Engineer: The target is a bacterial GIY-YIG nuclease family protein: MLVEFFPIEDVDSRVTQKSPGVYLFSRDGRTVAYVGRADNDIRTQIKQLVCDDYGYPYCFFEYTSSAKDAYVKECEYYHKYVPSDNTHHPTPPPGTNWKCPVVGCPLP

The starting nanobody, numbered sequentially like the target, is: EVQLVESGGGLVQPGGSLRLSCTASGMIYDLHIMGWYRQAPGNQRELAATIFISGSTKYADSVKGRFTISRDKNTVYLQMNSLKPEDTAVYYCHLREYSHLGGSTDYWGQGTQVTVSS

Computed backbone of the complex, before any changes:
């Protein structure tokens, strides 16, 4: 299923809730270039990146019910799309023992 | 904790070139900006160049066309060509790290002196 990216100009109308979540960034609106998560407030985090001129013109996101669900989705998208701009596998919050749920992931 | 180690400064004649490098370690989060700020005596620290993980770059107007920022993993480089006496400054490596909880933290290197003088 193709990701339905939206232009970053639409962030204020699209990302309206303080919530944990997972996000994808794209340069061309088709290819997933970066996968990340917000543990608490995806609305503020994406807006801060846009304000800092982070350089991705397209975005996609999903709200999650918890930071753990955001981490799980981040891991799933990281393995699914193999994004060019991530330098490391997703890291759970410090002090947690959460593990990547993806079968065949080389990380413990 | 994040550590930034700069190198490559020195003394050059006007029109010369230098290449600065900065290696970052100790990041908790993957999402960050790296770049270079500079501070001449009596002036405020100002942006020279920055690069985001996207590859997006930003330059001060005073260095456009002469400086090129690039990145290889956790090392950022600043190629400085056609150096002028007004480029004389301490150059600070900069990293802004974005937390998964929101907010950002700025980290600075110790600085490296660049002197452009005949």
């Amino acid at each position: 299923m193709l990701v339905e990216f939206f232009p970053i100009e639409d962030v204020d109308s699209r990302v309206t809730q303080k919530s944990p979540g997972v996000y994808l960034f794209s340069r061309d609106g088709r290819t997933v270039a970066y996968v990340g998560r917000a543990d608490n407030d995806i609305r503020t985090q994406i807006k801060q990146l846009v304000c800092d001129d982070y350089g991705y013109p397209y975005c996609f996101f999903e709200y999650t019910s918890s930071a753990k669900d955001a981490y799980v989705k981040e891991c799933e998208y990281y393995h699914k799309y193999v994004p060019s701009d991530n330098t490391h596998h997703p890291t759970p919050p410090p002090g947690t023992n959460w593990k990547c749920p993806v079968v065949g992931c080389p990380l413990p | 904790e994040v550590q930034l180690v700069e190198s490559g400064g020195g003394l050059v004649q006007p029109g010369g070139s230098l290449r600065l490098s900065c290696t970052a370690s100790g990041m908790i989060y993957d999402l960050h900006i790296m770049g270079w700020y500079r501070q001449a005596p009596g002036n405020q620290r100002e942006l020279a160049a920055t690069i985001f993980i996207s590859g997006s770059t930003k330059y001060a107007d005073s260095v456009k066309g002469r400086f090129t920022i690039s990145r290889d993993k956790n090392t950022v480089y600043l190629q400085m060509n056609s150096l002028k006496p007004e480029d004389t400054a301490v150059y600070y490596c900069h990293l802004r790290e974005y937390s998964h909880l929101g907010g950002s933290t700025d980290y600075w290197g110790q600085g490296t002196q660049v002197t452009v003088s005949s």

Analyst: Every structure and binding effect here, however plausible, is computed rather than measured.

Engineer: What happens with phenylalanine 52 to tryptophan and glycine 103 to arginine in the binder?

Analyst: Phe52, in CDR2, rests against target Tyr54, while Gly103, in CDR3, has no steady contact. The mutant is predicted to impair binding. Trp52 reaches target Asp52 and Asp53, but Arg103 finds no lasting partner and binder Tyr98 loses target Gln48. The bulkier ring may disturb the fit.

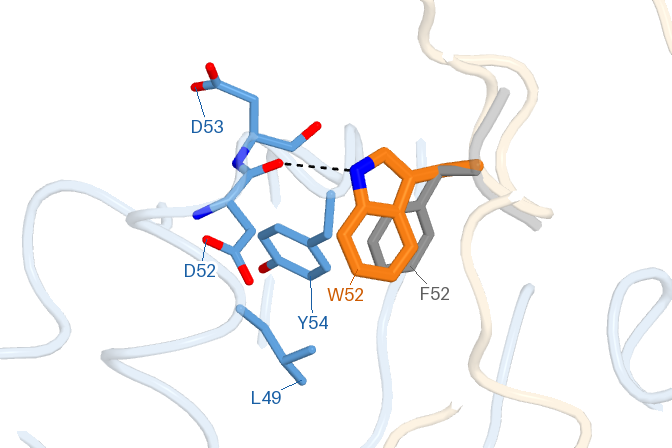
Phenylalanine 52 to tryptophan near target Asp52, Asp53 and Tyr54, with the old side chain gray, the new orange and target residues blue. These views use one predicted model apiece and draw its polar contacts as dashes; the description keeps to bonds found in a majority of the models.

Engineer: And tyrosine 98 to arginine with serine 99 to threonine?

Analyst: In CDR3, Tyr98 lies against the target's helical Gln48, Leu49 and Asp52, hydrogen-bonding to the last; Ser99 grazes target Gln45. This is a far poorer predicted binder, with no reliable placement. Arginine may be a poor substitute for a ring beside Leu49, though threonine could contribute.

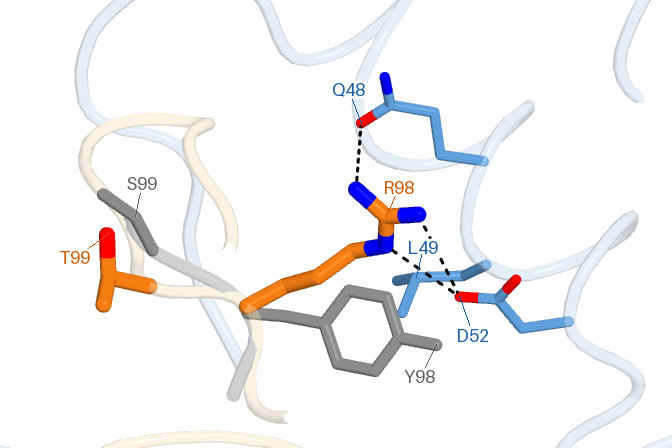
Tyrosine 98 to arginine and serine 99 to threonine, with target Gln48, Leu49 and Asp52.

Engineer: What about tyrosine 98 to phenylalanine alone?

Analyst: That removes the hydroxyl bonded to target Asp52, and is expected to hurt. The ring keeps its neighbors, and new hydrogen bonds elsewhere apparently cannot make up for the lost one.

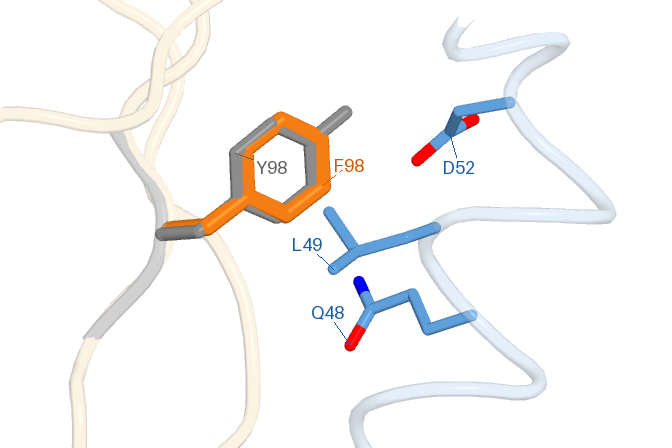
Tyrosine 98 to phenylalanine beside target Gln48, Leu49 and Asp52.

Engineer: Phenylalanine 52 to tyrosine, plus leucine 101 to histidine?

Analyst: Phe52 touches target Tyr54; Leu101, in CDR3, only brushes target Asp39 and Asn40. The pair is predicted to impair binding. Tyr52 hydrogen-bonds to the target backbone at Asp52 and Asp53, and His101 to target Asp39, so the contacts leave the decline unexplained.

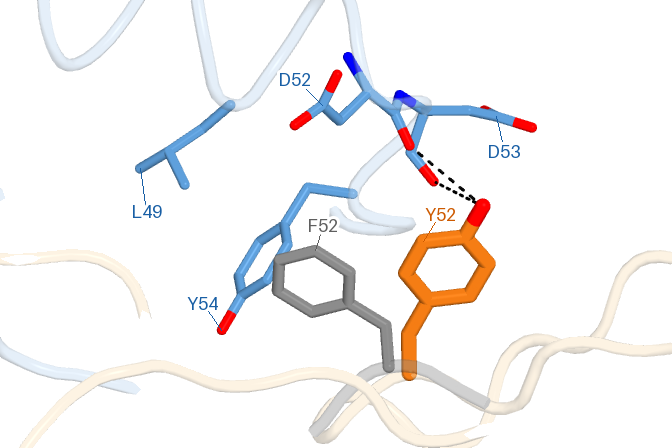
Phenylalanine 52 to tyrosine near target Asp52, Asp53 and Tyr54.

Engineer: How do aspartate 30 to asparagine and serine 56 to alanine fare?

Analyst: Asp30, in CDR1, hydrogen-bonds to target Thr87, while Ser56 skims the target's Asp53 to Gly55 loop. Predicted binding is about unchanged, so the parent stays. Asn30 gives up those bonds, perhaps offset by binder Tyr29 and Leu31 gaining contacts; Ala56 remains peripheral.

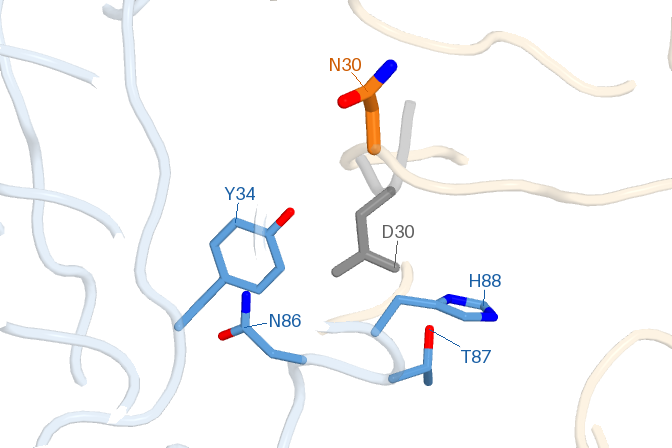
Aspartate 30 to asparagine, with target Tyr34, Asn86, Thr87 and His88.

Engineer: What does isoleucine 33 to lysine do?

Analyst: Ile33, in CDR1, makes no consistent target contact. The replacement is predicted to improve binding, and this mutant becomes the parent. Lys33 forms a salt bridge with target Asp52, and nearby binder backbone gains hydrogen bonds to target Tyr34 and His88. A long, positive side chain probably suits this acidic patch.

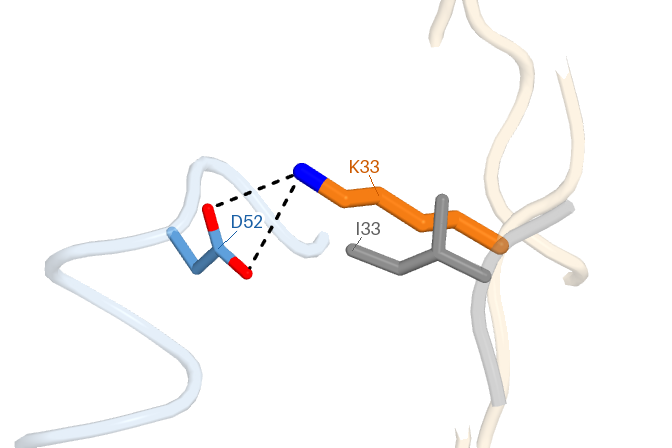
Isoleucine 33 to lysine beside target Asp52.

Engineer: Now serine 54 to aspartate, with tyrosine 98 to phenylalanine?

Analyst: Ser54, in CDR2, hydrogen-bonds to target Arg27 and Tyr54 and touches Gly55 and Tyr56; Tyr98 still bonds to target Asp52. The result is a better predicted binder, and both replacements join Lys33 in the parent. The pose shifts: Asp54 forms a salt bridge with Arg27, and Phe98 meets target Gln45, Leu49 and Tyr54. Since Phe98 alone was unfavorable earlier, the charge pair may drive the gain, but the background differs too.

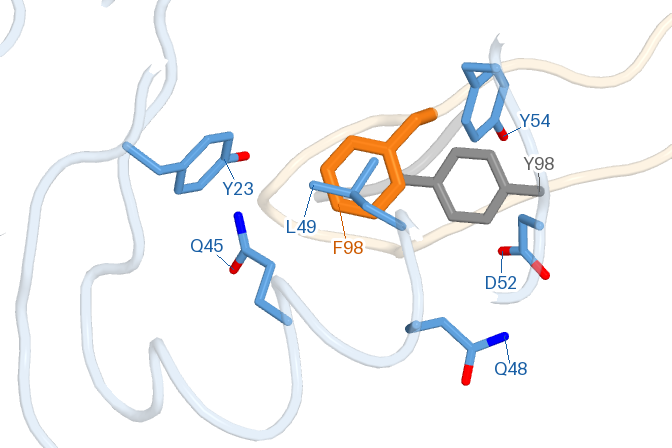
Tyrosine 98 to phenylalanine among target Gln45, Leu49, Asp52 and Tyr54.

Engineer: Leucine 31 to tryptophan and serine 104 to glycine?

Analyst: Leu31, in CDR1, nestles among target Tyr34, Tyr54 and Tyr56, and Ser104, in CDR3, hydrogen-bonds to target Asp52 and Tyr54. These are expected to hurt badly, and no convincing complex emerges. Tryptophan may overfill the aromatic niche, while glycine has no hydroxyl to offer.

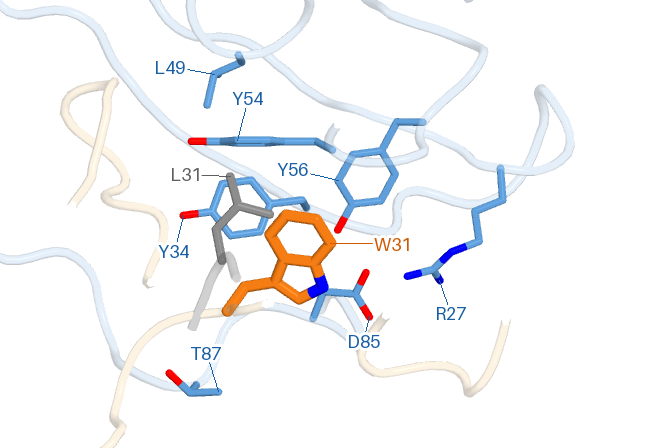
Leucine 31 to tryptophan, with target Tyr34, Tyr54 and Tyr56.

Engineer: Suppose we take aspartate 54 to serine and leucine 101 to aspartate.

Analyst: Asp54 pairs with target Arg27, and Leu101 now leans on target Pro94. The mutant is a poorer predicted binder. The pose moves, Ser54 resumes its earlier contacts, and Asp101 hovers near target Asp39. Losing the salt bridge and bringing two acids together could each cost something.

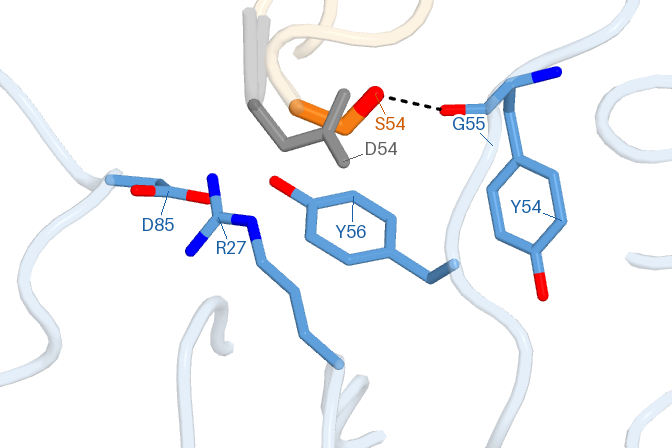
Aspartate 54 to serine near target Arg27 and Tyr54, with the old binder overlaid on the new pose.

Engineer: What of aspartate 54 to glutamine with arginine 96 to tyrosine?

Analyst: Each starts in a salt bridge: Asp54 with target Arg27, and Arg96, in CDR3, with target Asp52. Predicted binding is severely impaired. Gln54 hydrogen-bonds to target Asp85 and Tyr96 to Asp52, but neutral bonds seem unable to replace two charge pairs.

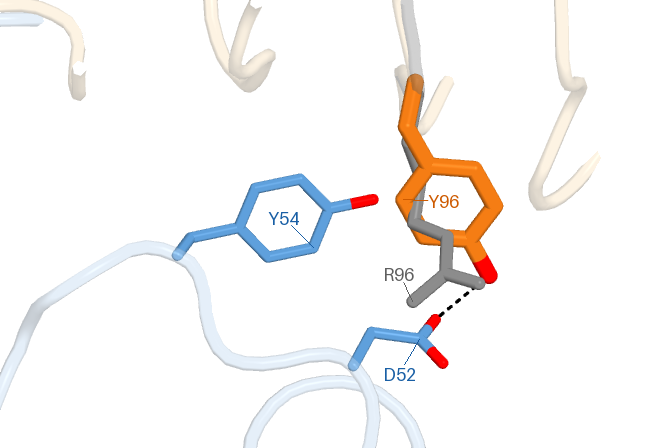
Arginine 96 to tyrosine beside target Asp52 and Tyr54.

Engineer: And aspartate 54 to isoleucine with glutamate 97 to aspartate?

Analyst: Asp54 holds target Arg27, while the backbone of Glu97, in CDR3, bonds to target Tyr54. Together they are expected to hurt greatly. Ile54 lies against the target's Tyr54 to Tyr56 stretch, and Asp97 has no stable contact. Hydrophobic contact probably fails to repay the lost polar links.

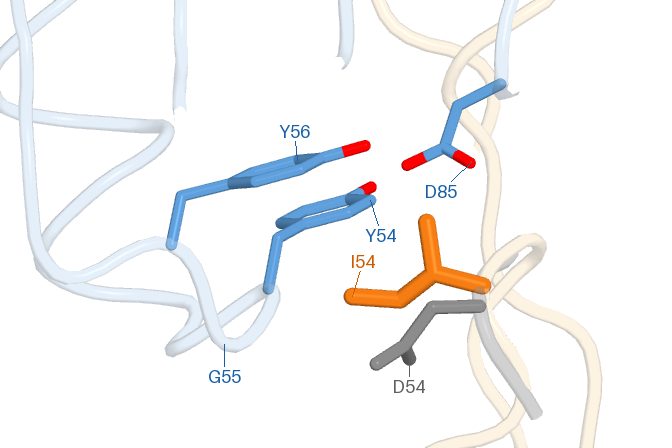
Aspartate 54 to isoleucine near target Tyr54, Gly55 and Tyr56, with the old binder superimposed on the new pose.

Engineer: How about leucine 31 to lysine and phenylalanine 52 to tyrosine?

Analyst: Leu31 sits among the target tyrosines, and Phe52 covers target Asp53, Tyr54 and Gly55. This makes a much poorer predicted binder, with no dependable pose. Burying a charge in leucine's niche is a plausible cause, though it is not isolated.

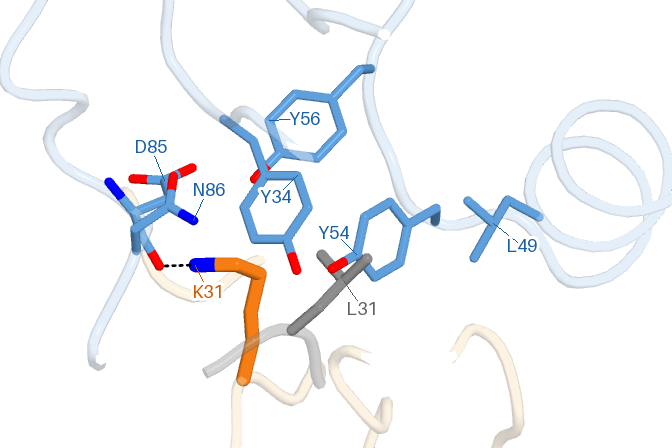
Leucine 31 to lysine, with target Tyr34, Tyr54 and Tyr56.

Engineer: Phenylalanine 52 to tyrosine with aspartate 54 to arginine?

Analyst: Phe52 lies along that same loop, and Asp54 pairs with target Arg27. The combination is predicted to impair binding. Tyr52 adds a hydrogen bond to target Asp53, but Arg54 puts a positive charge next to Arg27, likely turning attraction into repulsion.

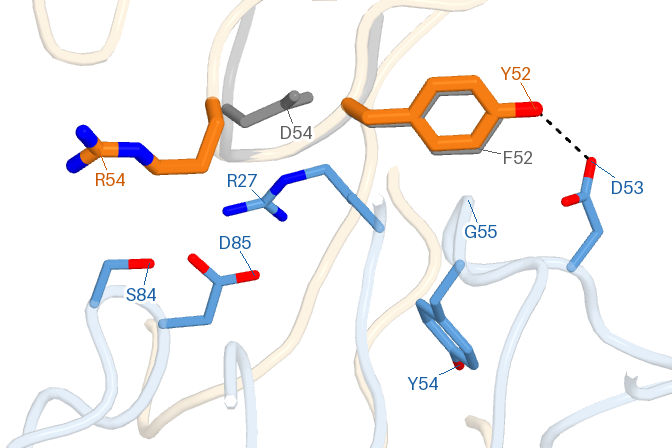
Phenylalanine 52 to tyrosine and aspartate 54 to arginine near target Arg27, Asp53 and Asp85.

Engineer: And phenylalanine 52 to tyrosine with isoleucine 53 to valine?

Analyst: Phe52 spans target Asp53 to Gly55, and neighboring Ile53 touches target Asp85. This pair is expected to help, and both enter the parent. Tyr52 keeps the ring contacts and bonds to Asp53, while the smaller Val53 still reaches Asp85. The hydroxyl may be useful, with earlier Tyr52 mutants held back by their other replacements or their pose, but valine could share the credit.

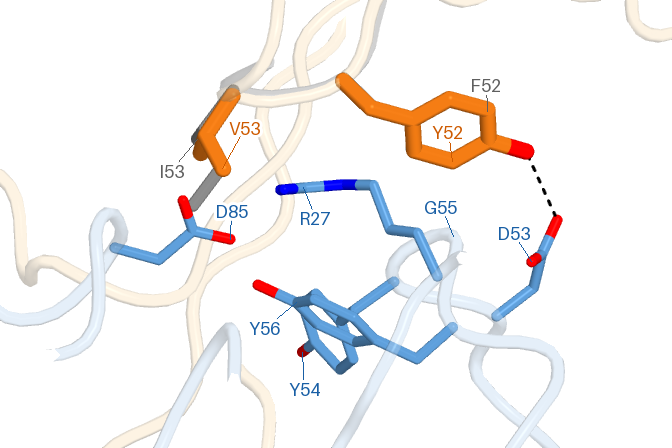
Phenylalanine 52 to tyrosine and isoleucine 53 to valine near target Asp53, Tyr54 and Asp85.

Engineer: What follows from arginine 96 to tyrosine and phenylalanine 98 to leucine?

Analyst: Arg96 grips target Asp52 by charge and through its backbone; Phe98 contacts target Gln45, Leu49 and Tyr54. The mutant is predicted to impair binding sharply, and its placement is uncertain. Removing both a salt bridge and a ring probably leaves CDR3 poorly anchored.

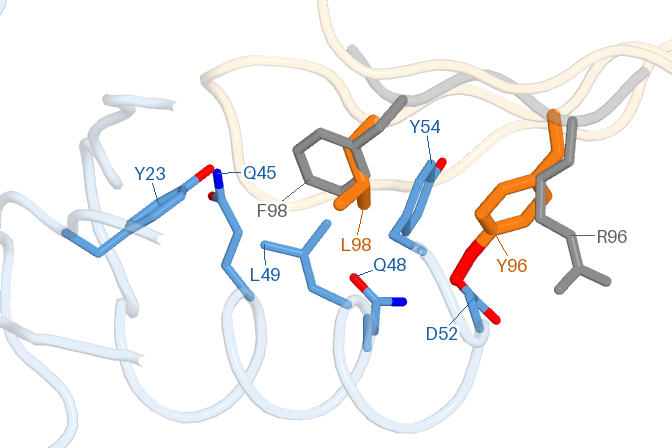
Arginine 96 to tyrosine and phenylalanine 98 to leucine, with target Leu49, Asp52 and Tyr54.

Engineer: Valine 53 to histidine, along with serine 104 to leucine?

Analyst: Val53 touches target Asp85, and Ser104 bonds to target Asp52 and Tyr54. This is a far poorer predicted binder. His53 turns to target Tyr54 and Tyr56, Leu104 meets target Gln48, and binder Lys33 trades its bonds to the target backbone for a salt bridge. The larger side chains may disrupt a close polar network.

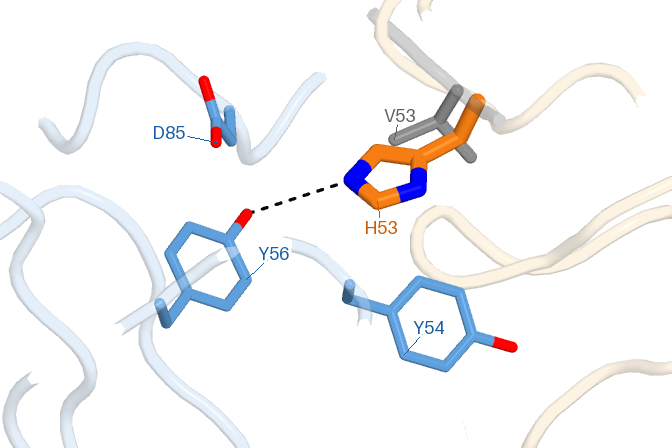
Valine 53 to histidine near target Tyr54, Tyr56 and Asp85, with the old binder overlaid on the new pose.

Engineer: What about lysine 58 to proline and arginine 96 to lysine?

Analyst: Lys58, in CDR2, forms a salt bridge with target Asp53, as Arg96 does with target Asp52. The replacements are expected to hurt heavily, yielding no trustworthy pose. Proline removes a charge and may distort the backbone, while lysine lacks arginine's broad hydrogen-bonding tip; either could be responsible.

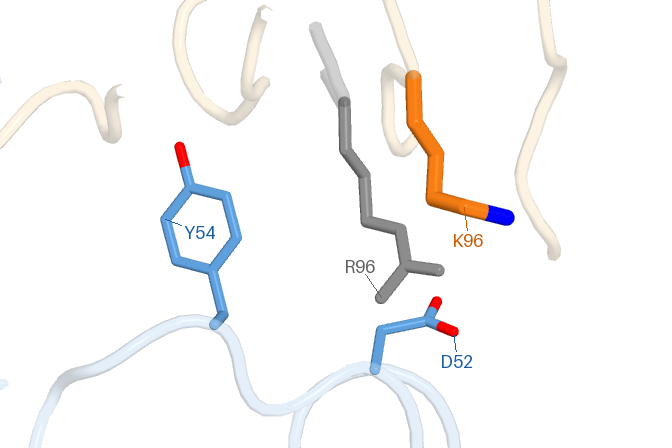
Arginine 96 to lysine, with target Asp52 and Tyr54.

Engineer: Which design is best overall?

Analyst: The one carrying Lys33, Tyr52, Val53, Asp54 and Phe98. It is a far better predicted binder than the start, with a confidently modelled interface: EVQLVESGGGLVQPGGSLRLSCTASGMIYDLHKMGWYRQAPGNQRELAATIYVDGSTKYADSVKGRFTISRDKNTVYLQMNSLKPEDTAVYYCHLREFSHLGGSTDYWGQGTQVTVSS

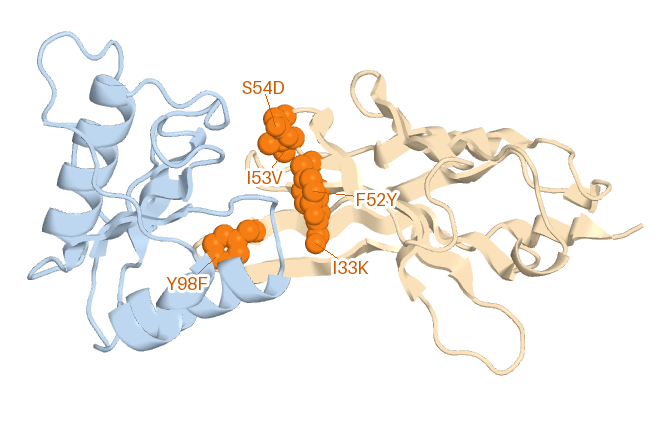
The whole final complex, with the target pale blue, the binder pale orange and side chains differing from the start as orange spheres.

Engineer: So what does this target want?

Analyst: The predictions favor complementary charges: binder Arg96 and Lys58 against target Asp52 and Asp53, Lys33 bonding to the backbone there, and binder Asp54 against target Arg27. They favor rings at binder positions 52 and 98 around target Tyr54, leucine at 31 among the target tyrosines, and small residues at 53 and 104, with a hydroxyl at 104. Binder Asp30 and His100 add hydrogen bonds to target Thr87 and His88, and to Arg37 and Asp39, respectively, though Asp30 looked replaceable early on.

They disfavor bulk or charge at binder position 31, losing the acid at 54 or arginine at 96, and nonaromatic residues at 98. Most of that evidence comes from paired replacements, and Phe98 shows that a residue's predicted value can depend on its companions.